Student: The target is a bacterial protein containing a glycoside hydrolase family 13 N-terminal domain: MKNYRSVFILLIFLATGCKSHFAEIRENRLFLYLHHSEARSVELRCSLDGFKAHAATKIDDDLWEVSVPFTAETTYFYIIDGEVFLPSCPFREKDDFGTENCIFIPDM

The starting design is an 87-residue minibinder: MSEKEKELIEEFIEKMEAMIEIAEEYPDDEEAAELLEAAKKSVKKAKEARSSKKSEKALAYYASFQNSRLVKMEVELSNLRKRIESA

Predicted complex (target, then binder):
């Protein structure tokens, strides 16, 4: 029997360990998660309220959590330790000036 | 153009022009010069959008992107001032 089981388990673990950012909807709120062990502060800026600051909370040694009310597709970015940070998100949009934001689109 | 969207574009122009004035305080700094040019381009584009006959929906989309750009440029200016004033 080939050891595909061991390789498969290792690949799943490696793929999970490579994700630095993810999002989900719970109870009509958009929850955003960021892995960043070295950050001292993380804040979310998003289109729901004109990009006002929303401080994330460190909920584990390397995991940050922030949530906002969810009403529509949402464009966003982070500010980490006073620097703009665009996470590895699956969908992005760019304006006429080349500015990129992540976009969360439900059920896509 | 709705009055609300017109107000958002005007507010963006005012904040961007204030940023230009601050960046001009550092004429010999290369990062300040780059920020200054980006801010002037943003004002020019916003003034063109203010005068356009674009749909209300297109202007709202434009204003949302300008708010994100404004926040990012404010962060850049703040960091630039800290670097210069701490040197």

Where do they meet?

Tutor: Every complex here is a model and every outcome a prediction, with nothing measured. The binder's third helix lies across target strands bearing R45, F77, V84, E93, D95 and N101, and beside loops bearing F51, D96 and F97. Its second helix also reaches target F97.

Student: All swaps are in the binder. Round 1 makes F to R at position 65, R to W at 69, V to D at 71 and N to H at 79. On the target, F65 touches E93, K94 and D95, R69 touches F97, V71 meets R45 and F77, and N79 hydrogen-bonds to G82 and E83.

Tutor: The calculation strongly disfavors the set and finds no reliable pose. A charge against target F77 may be costly, but no single swap can be blamed.

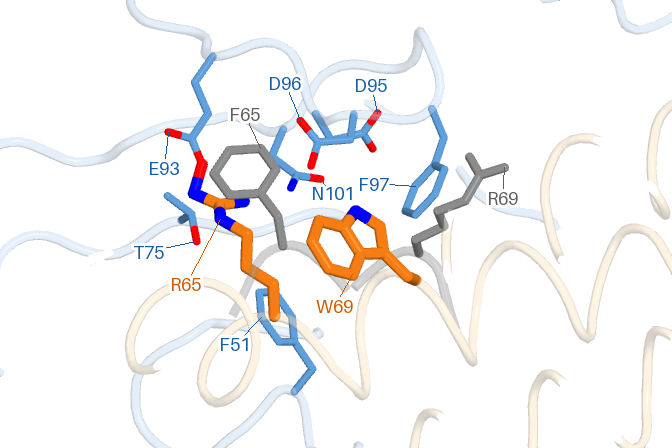
F to R at position 65 and R to W at 69 near target E93, D95 and F97, with old side chains gray, new ones orange and target residues blue. Here and below, any dashes link polar atoms that lie close in one sampled model; the text counts only contacts that most of the models share.

Student: Round 2 makes K to R at position 41 and S to E at 68. K41 rests on target F97, while S68 touches target F51 and hydrogen-bonds to N101.

Tutor: This comes out behind the start. R41 has no lasting contact, and binder Y61 loses its hydrogen bond to target E93. E68 keeps serine's partners but brings a negative charge near target D95, which probably repels it.

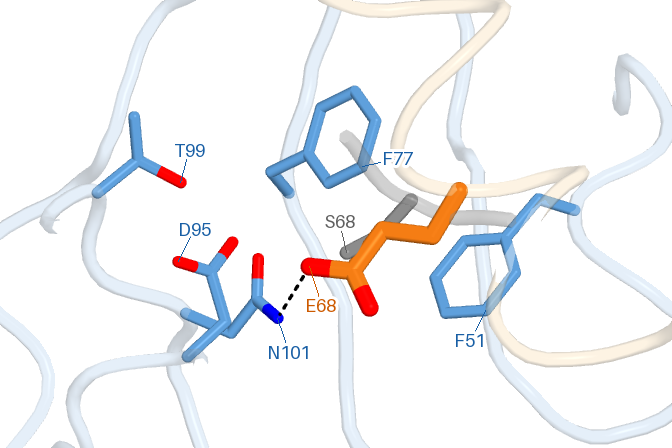
S to E at position 68, with target F51, D95 and N101.

Student: Round 3 changes the same residues: K to M at position 41 and S to V at 68.

Tutor: These are predicted to be deleterious. M41 still meets target F97. V68 touches target F51 and F77 but cannot hydrogen-bond to N101, and its branched shape may fit poorly.

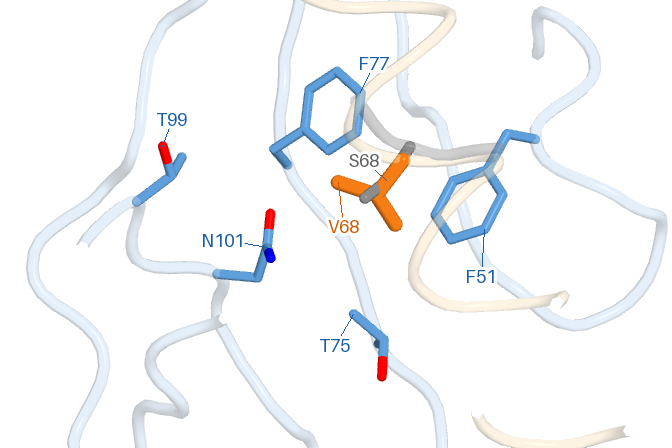
S to V at position 68, with target F51, F77 and N101.

Student: Round 4 makes K to Q at position 45 and K to I at 72. K45 touches target F97. K72 lies along target F77, V84 and T99, hydrogen-bonding to N101 and the E100 backbone.

Tutor: The pair is disfavored. Q45 keeps its contact, and binder R69 gains a salt bridge to target D95. I72 retains only target F77 and V84, so losing lysine's reach and bonding tip is the likely cost.

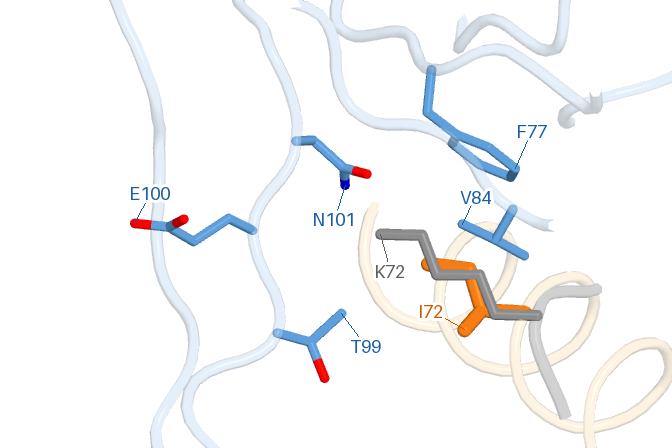
K to I at position 72, with target F77, V84, E100 and N101.

Student: Round 5 returns to the residues against target F97 and F51, with K to R at position 41 and S to A at 68.

Tutor: The predicted effect is neutral. R41 grazes target F97, and A68 keeps F51 without the N101 bond, so that bond seems dispensable. Round 2 differs only in having glutamate at 68, which points to glutamate as the problem there.

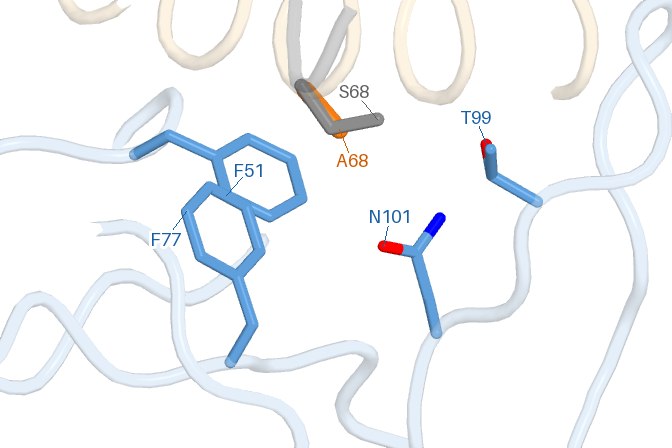
S to A at position 68, with target F51 and N101.

Student: Round 6 makes N to K at position 67, K to L at 72, V to I at 75 and N to Q at 79. N67 touches target F51 and V75 touches target V84, while K72 and N79 make the hydrogen bonds we have seen.

Tutor: It falls far behind in the prediction, with no dependable pose. Losing lysine's bonds at 72 may again contribute, though the other swaps cloud that reading.

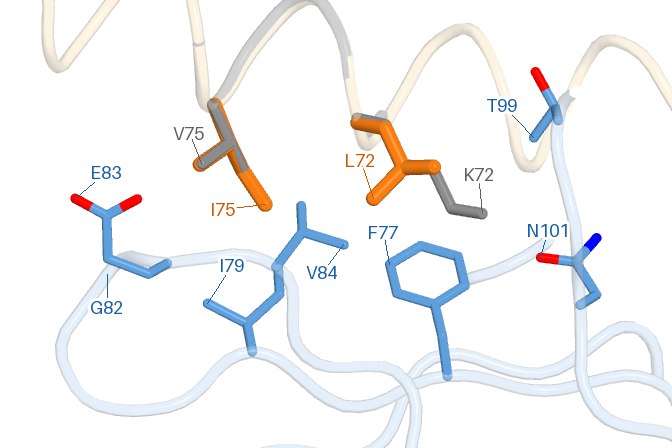
K to L at position 72 and V to I at 75, laid onto the earlier pose near target F77 and V84.

Student: Round 7 makes K to H at position 41, beside target F97, and V to H at 71, against target R45 and F77.

Tutor: The calculation heavily disfavors this and cannot place the binder with confidence. A polar ring may be a poor substitute for valine's compact hydrocarbon.

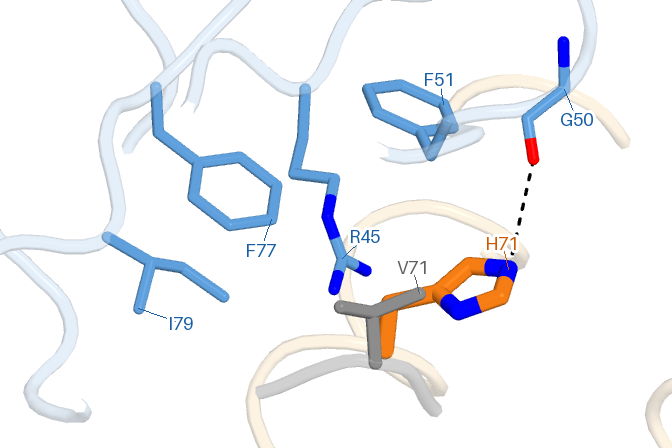
V to H at position 71, with target R45 and F77.

Student: Round 8 makes K to Y at position 41 and N to Q at 67, whose partners are target F97 and F51 respectively.

Tutor: The pair is predicted to be beneficial and becomes the best design so far. The partners stay the same, so the contacts don't explain the gain. Tyrosine's ring or glutamine's extra length may fit more snugly.

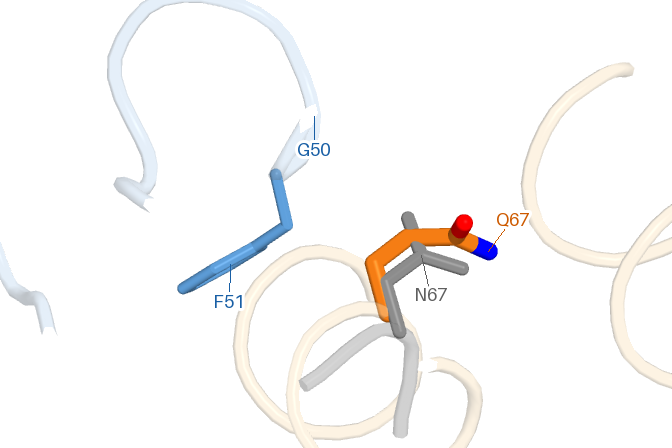
N to Q at position 67, with target G50 and F51.

Student: Round 9 builds on that with A to Y at position 38, which has no regular target contact, and Q to Y at 67, which rests on target F51.

Tutor: It comes out far behind. Y38 hydrogen-bonds to target D95 and touches F97, but Y67 only brushes F51. Perhaps the bulky rings disturb how the helices sit.

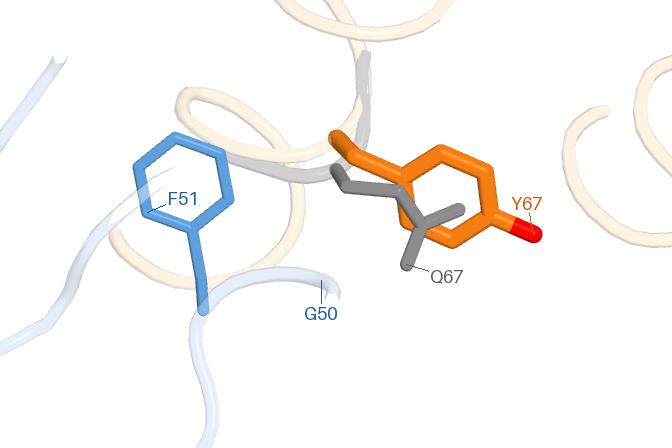
Q to Y at position 67, with target G50 and F51.

Student: Round 10 makes S to E at position 64, S to Q at 68, R to K at 69 and N to S at 79. S64 skims target S47 and F51. The others meet target F51 and N101, F97, and G82 and E83, respectively.

Tutor: These are predicted to be strongly deleterious. On the target, E64 bonds to S47, Q68 to D95 and N101, and S79 to E83, while K69 keeps F97. However, binder Y61, Q67 and K72 each lose a contact, suggesting that the new bonds come at the expense of the helix's overall fit.

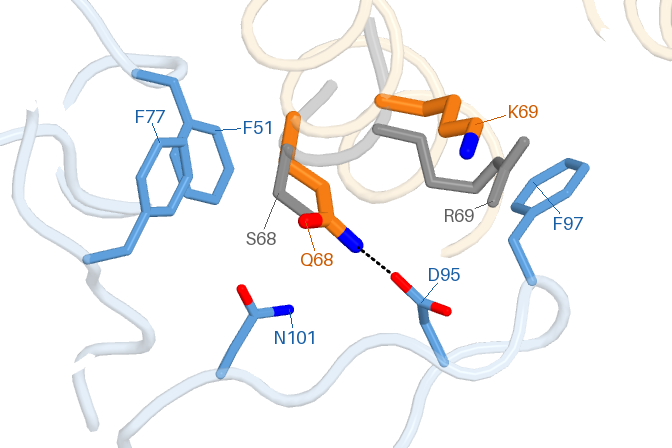
S to Q at position 68 and R to K at 69, with target F51, D95, F97 and N101.

Student: Round 11 makes Y to F at position 62, which has no stable target contact, and F to K at 65, which lies on target E93 and D95.

Tutor: The calculation favors this, and both swaps carry forward. F62 also makes no steady contact. K65 touches target D95 and hydrogen-bonds to the K94 backbone. A positive side chain plausibly suits this acidic stretch, though its effect isn't isolated.

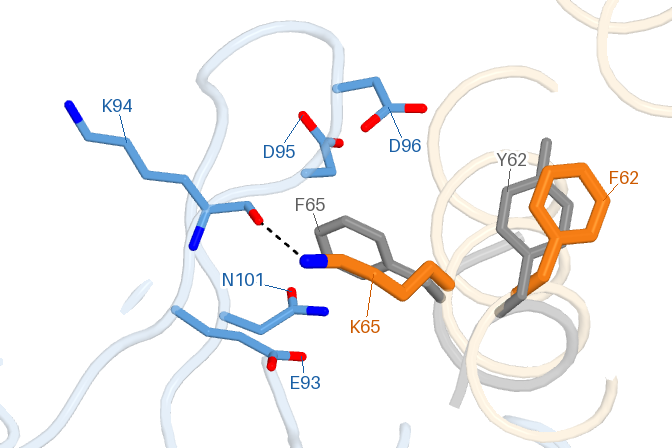
F to K at position 65 and Y to F at 62, with target E93, K94, D95 and D96.

Student: Round 12 makes Y to A at position 41, which leans on target F97, and Q to M at 66, which grazes target D96.

Tutor: This comes out ahead and is the new best design so far. A41 gives up its contact, but binder M66, F12 and S42 now meet target F97, and binder K45 bonds to the target's D96 backbone. Removing tyrosine may let that loop settle between the helices, with methionine offering a nonpolar surface.

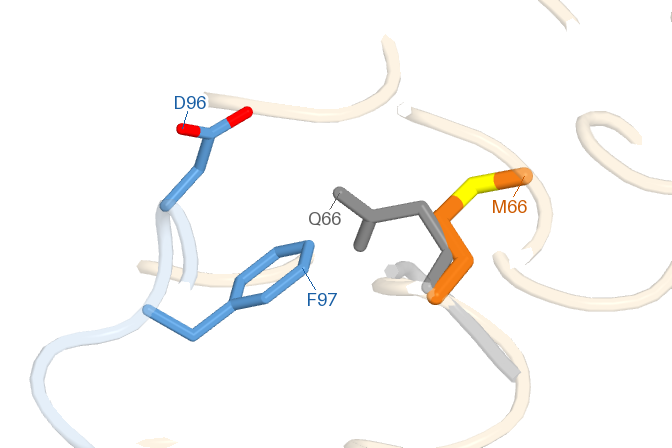
Q to M at position 66, with target D96 and F97.

Student: Round 13 makes F to M at position 12, now on target F97, and V to E at 75, against target I79 and V84.

Tutor: The prediction is much worse, and no trustworthy pose emerges. Glutamate would put a charge on a hydrophobic patch beside the target's acidic E83, a plausible cause.

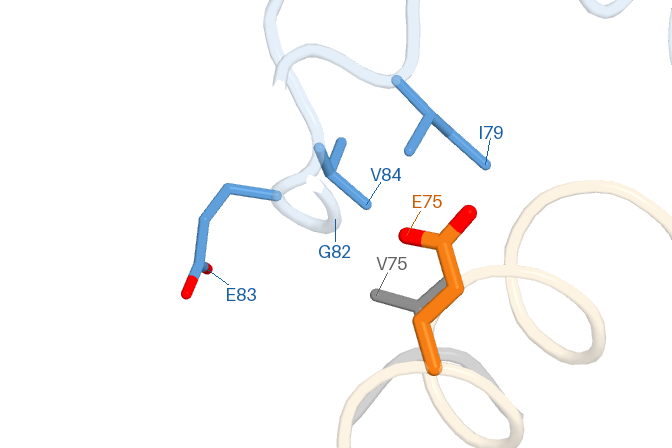
V to E at position 75, laid onto the earlier pose near target I79, E83 and V84.

Student: Round 14 makes F to Y at position 62, which by now touches target D96 and F97, and N to L at 79, which bonds to the target's G82 backbone.

Tutor: They are predicted to be neutral and are not kept. Y62 touches only target D96, and L79 trades the hydrogen bond for contact with target E83. This end of the helix seems to have some latitude.

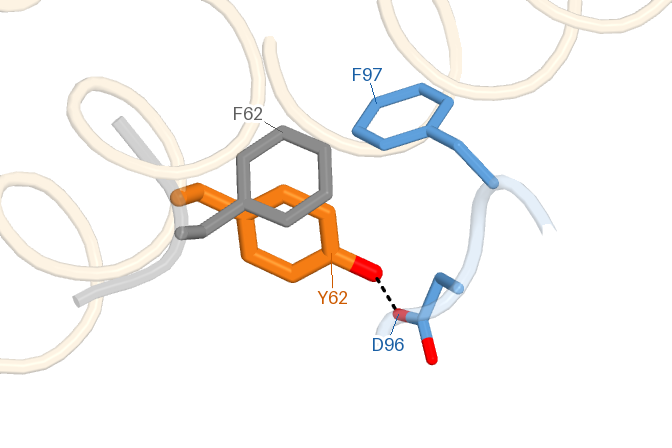
F to Y at position 62, with target D96 and F97.

Student: Round 15 makes K to Q at position 65 and V to Y at 71. K65 meets target K94 and D95 and now forms a salt bridge with D96. V71 sits on target R45 and F77.

Tutor: The pair is strongly disfavored. Q65 bonds to the target's D96 backbone and Y71 to target R45, but the salt bridge goes, and binder K45, K72 and V75 lose contacts. The missing charge, crowding by tyrosine, or both could be responsible.

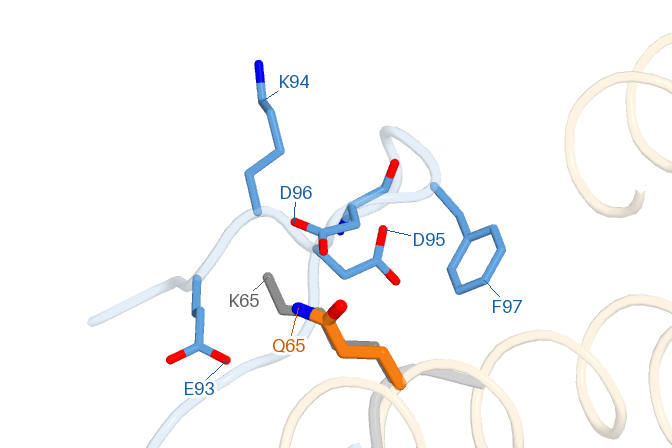
K to Q at position 65, with target K94, D95, D96 and F97.

Student: Round 16 makes S to A at position 42, K to P at 45, F to M at 62 and S to M at 68. S42 touches target F97, K45 and F62 touch both D96 and F97, and S68 meets target F51 and N101.

Tutor: The prediction puts it far behind. A42 keeps target F97, but P45 and M62 lose hold of the loop, and M68 gains target D95 while losing the N101 bond. Proline may distort the second helix, and methionine may be too large at 68.

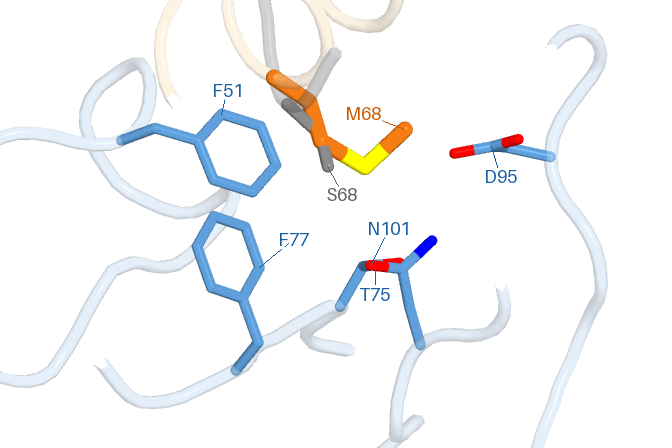
S to M at position 68, with target F51, D95 and N101.

Student: Round 17 makes L to M at position 8, F to L at 12, S to G at 51 and K to R at 65. Binder L8 and S51 have no regular target contact, F12 touches target F97, and K65 pairs with target D96.

Tutor: The set is predicted to be beneficial, and all four carry forward. M8, L12 and G51 make no lasting target contact. R65 spans target E93, D95 and F97, with a salt bridge to E93. Binder Q67 and R69 gain bonds to the backbones of target G50 and F97. Arginine's reach may help, although the swaps share the credit, and R65 was also in the disfavored round 1.

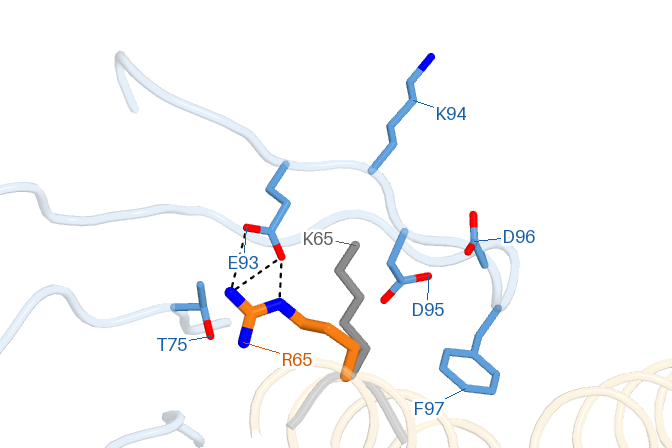
K to R at position 65, with target E93, D95, D96 and F97.

Student: Round 18 makes K to R at positions 45 and 72. K45 bonds to the target's D96 backbone, and K72 bonds to target E100 and N101 while lying on F77, V84 and T99.

Tutor: Despite the conserved charges, the calculation strongly disfavors it. R72 keeps lysine's contacts. R45 forms a salt bridge with target D96 and touches F97, while binder S42, F62 and R65 all lose F97. The larger side chain at 45 may displace that loop.

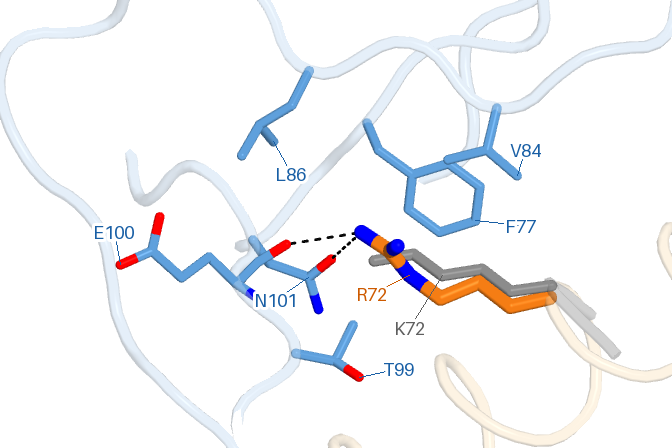
K to R at position 72, with target F77, V84, E100 and N101.

Student: Round 19 makes K to V at position 45, F to Y at 62, S to G at 64 and M to F at 66. K45 holds the target's D96 backbone, F62 and M66 touch target F97, and S64 skims target S47 and F51.

Tutor: It is predicted to be very deleterious. V45 touches target F97, but Y62 and F66 do not, and G64 merely brushes target F51. Binder R65 shifts its salt bridge from target E93 to D96, and Y61 loses its bond to E93. The packing around target F97 probably unravels, and glycine may loosen the helix.

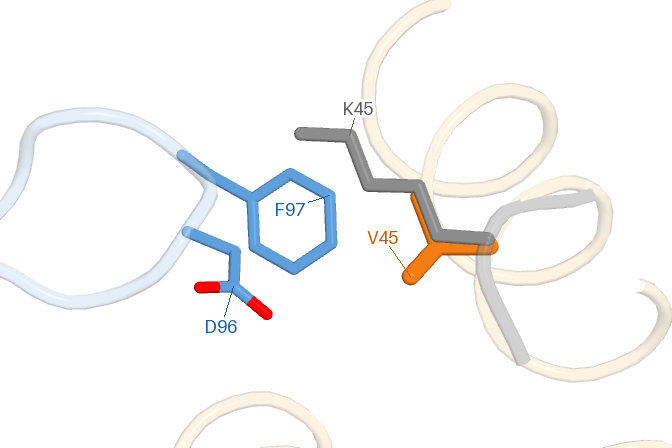
K to V at position 45, with target D96 and F97.

Student: Which design is best overall?

Tutor: The one from round 17, which builds on rounds 8, 11 and 12. It comes out far ahead of the start, with a confidently predicted interface: MSEKEKEMIEELIEKMEAMIEIAEEYPDDEEAAELLEAAKASVKKAKEARGSKKSEKALAYFASRMQSRLVKMEVELSNLRKRIESA

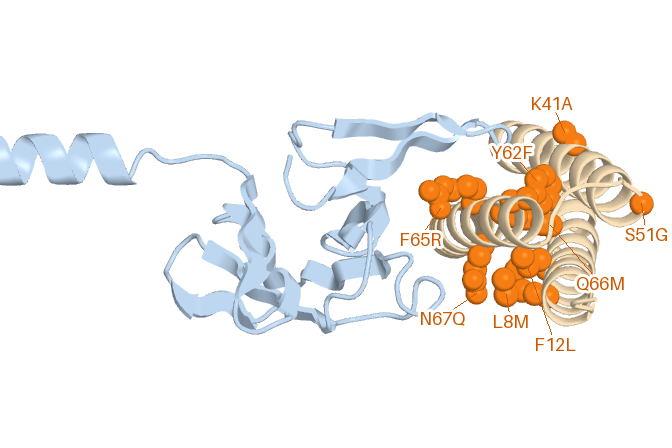
The whole final complex, with the target pale blue, the binder pale orange and side chains that differ from the start as orange spheres.

Student: What does this target want from a binder?

Tutor: The predictions favor surrounding target F97 with binder S42, F62, M66 and R69, with a small residue at 41 and K45 holding the D96 backbone. They favor a long positive side chain at 65 by the target's acidic E93 to D96 stretch, with binder Y61 bonding to E93.

Further along, they favor glutamine at 67 and a small residue at 68 against target F51, and compact valines at 71 and 75 on target F77, I79 and V84. Lysine at 72 supplies both a nonpolar stem and a tip that bonds to target E100 and N101, while position 79 looks more forgiving.

The disfavored designs suggest avoiding acids at 68, 71 and 75, bulk at 67, 68 and 71, purely hydrophobic residues at 72, and swaps that gain a hydrogen bond while unsettling the packing around target F97. Because the swaps come in groups, each of these preferences remains an inference.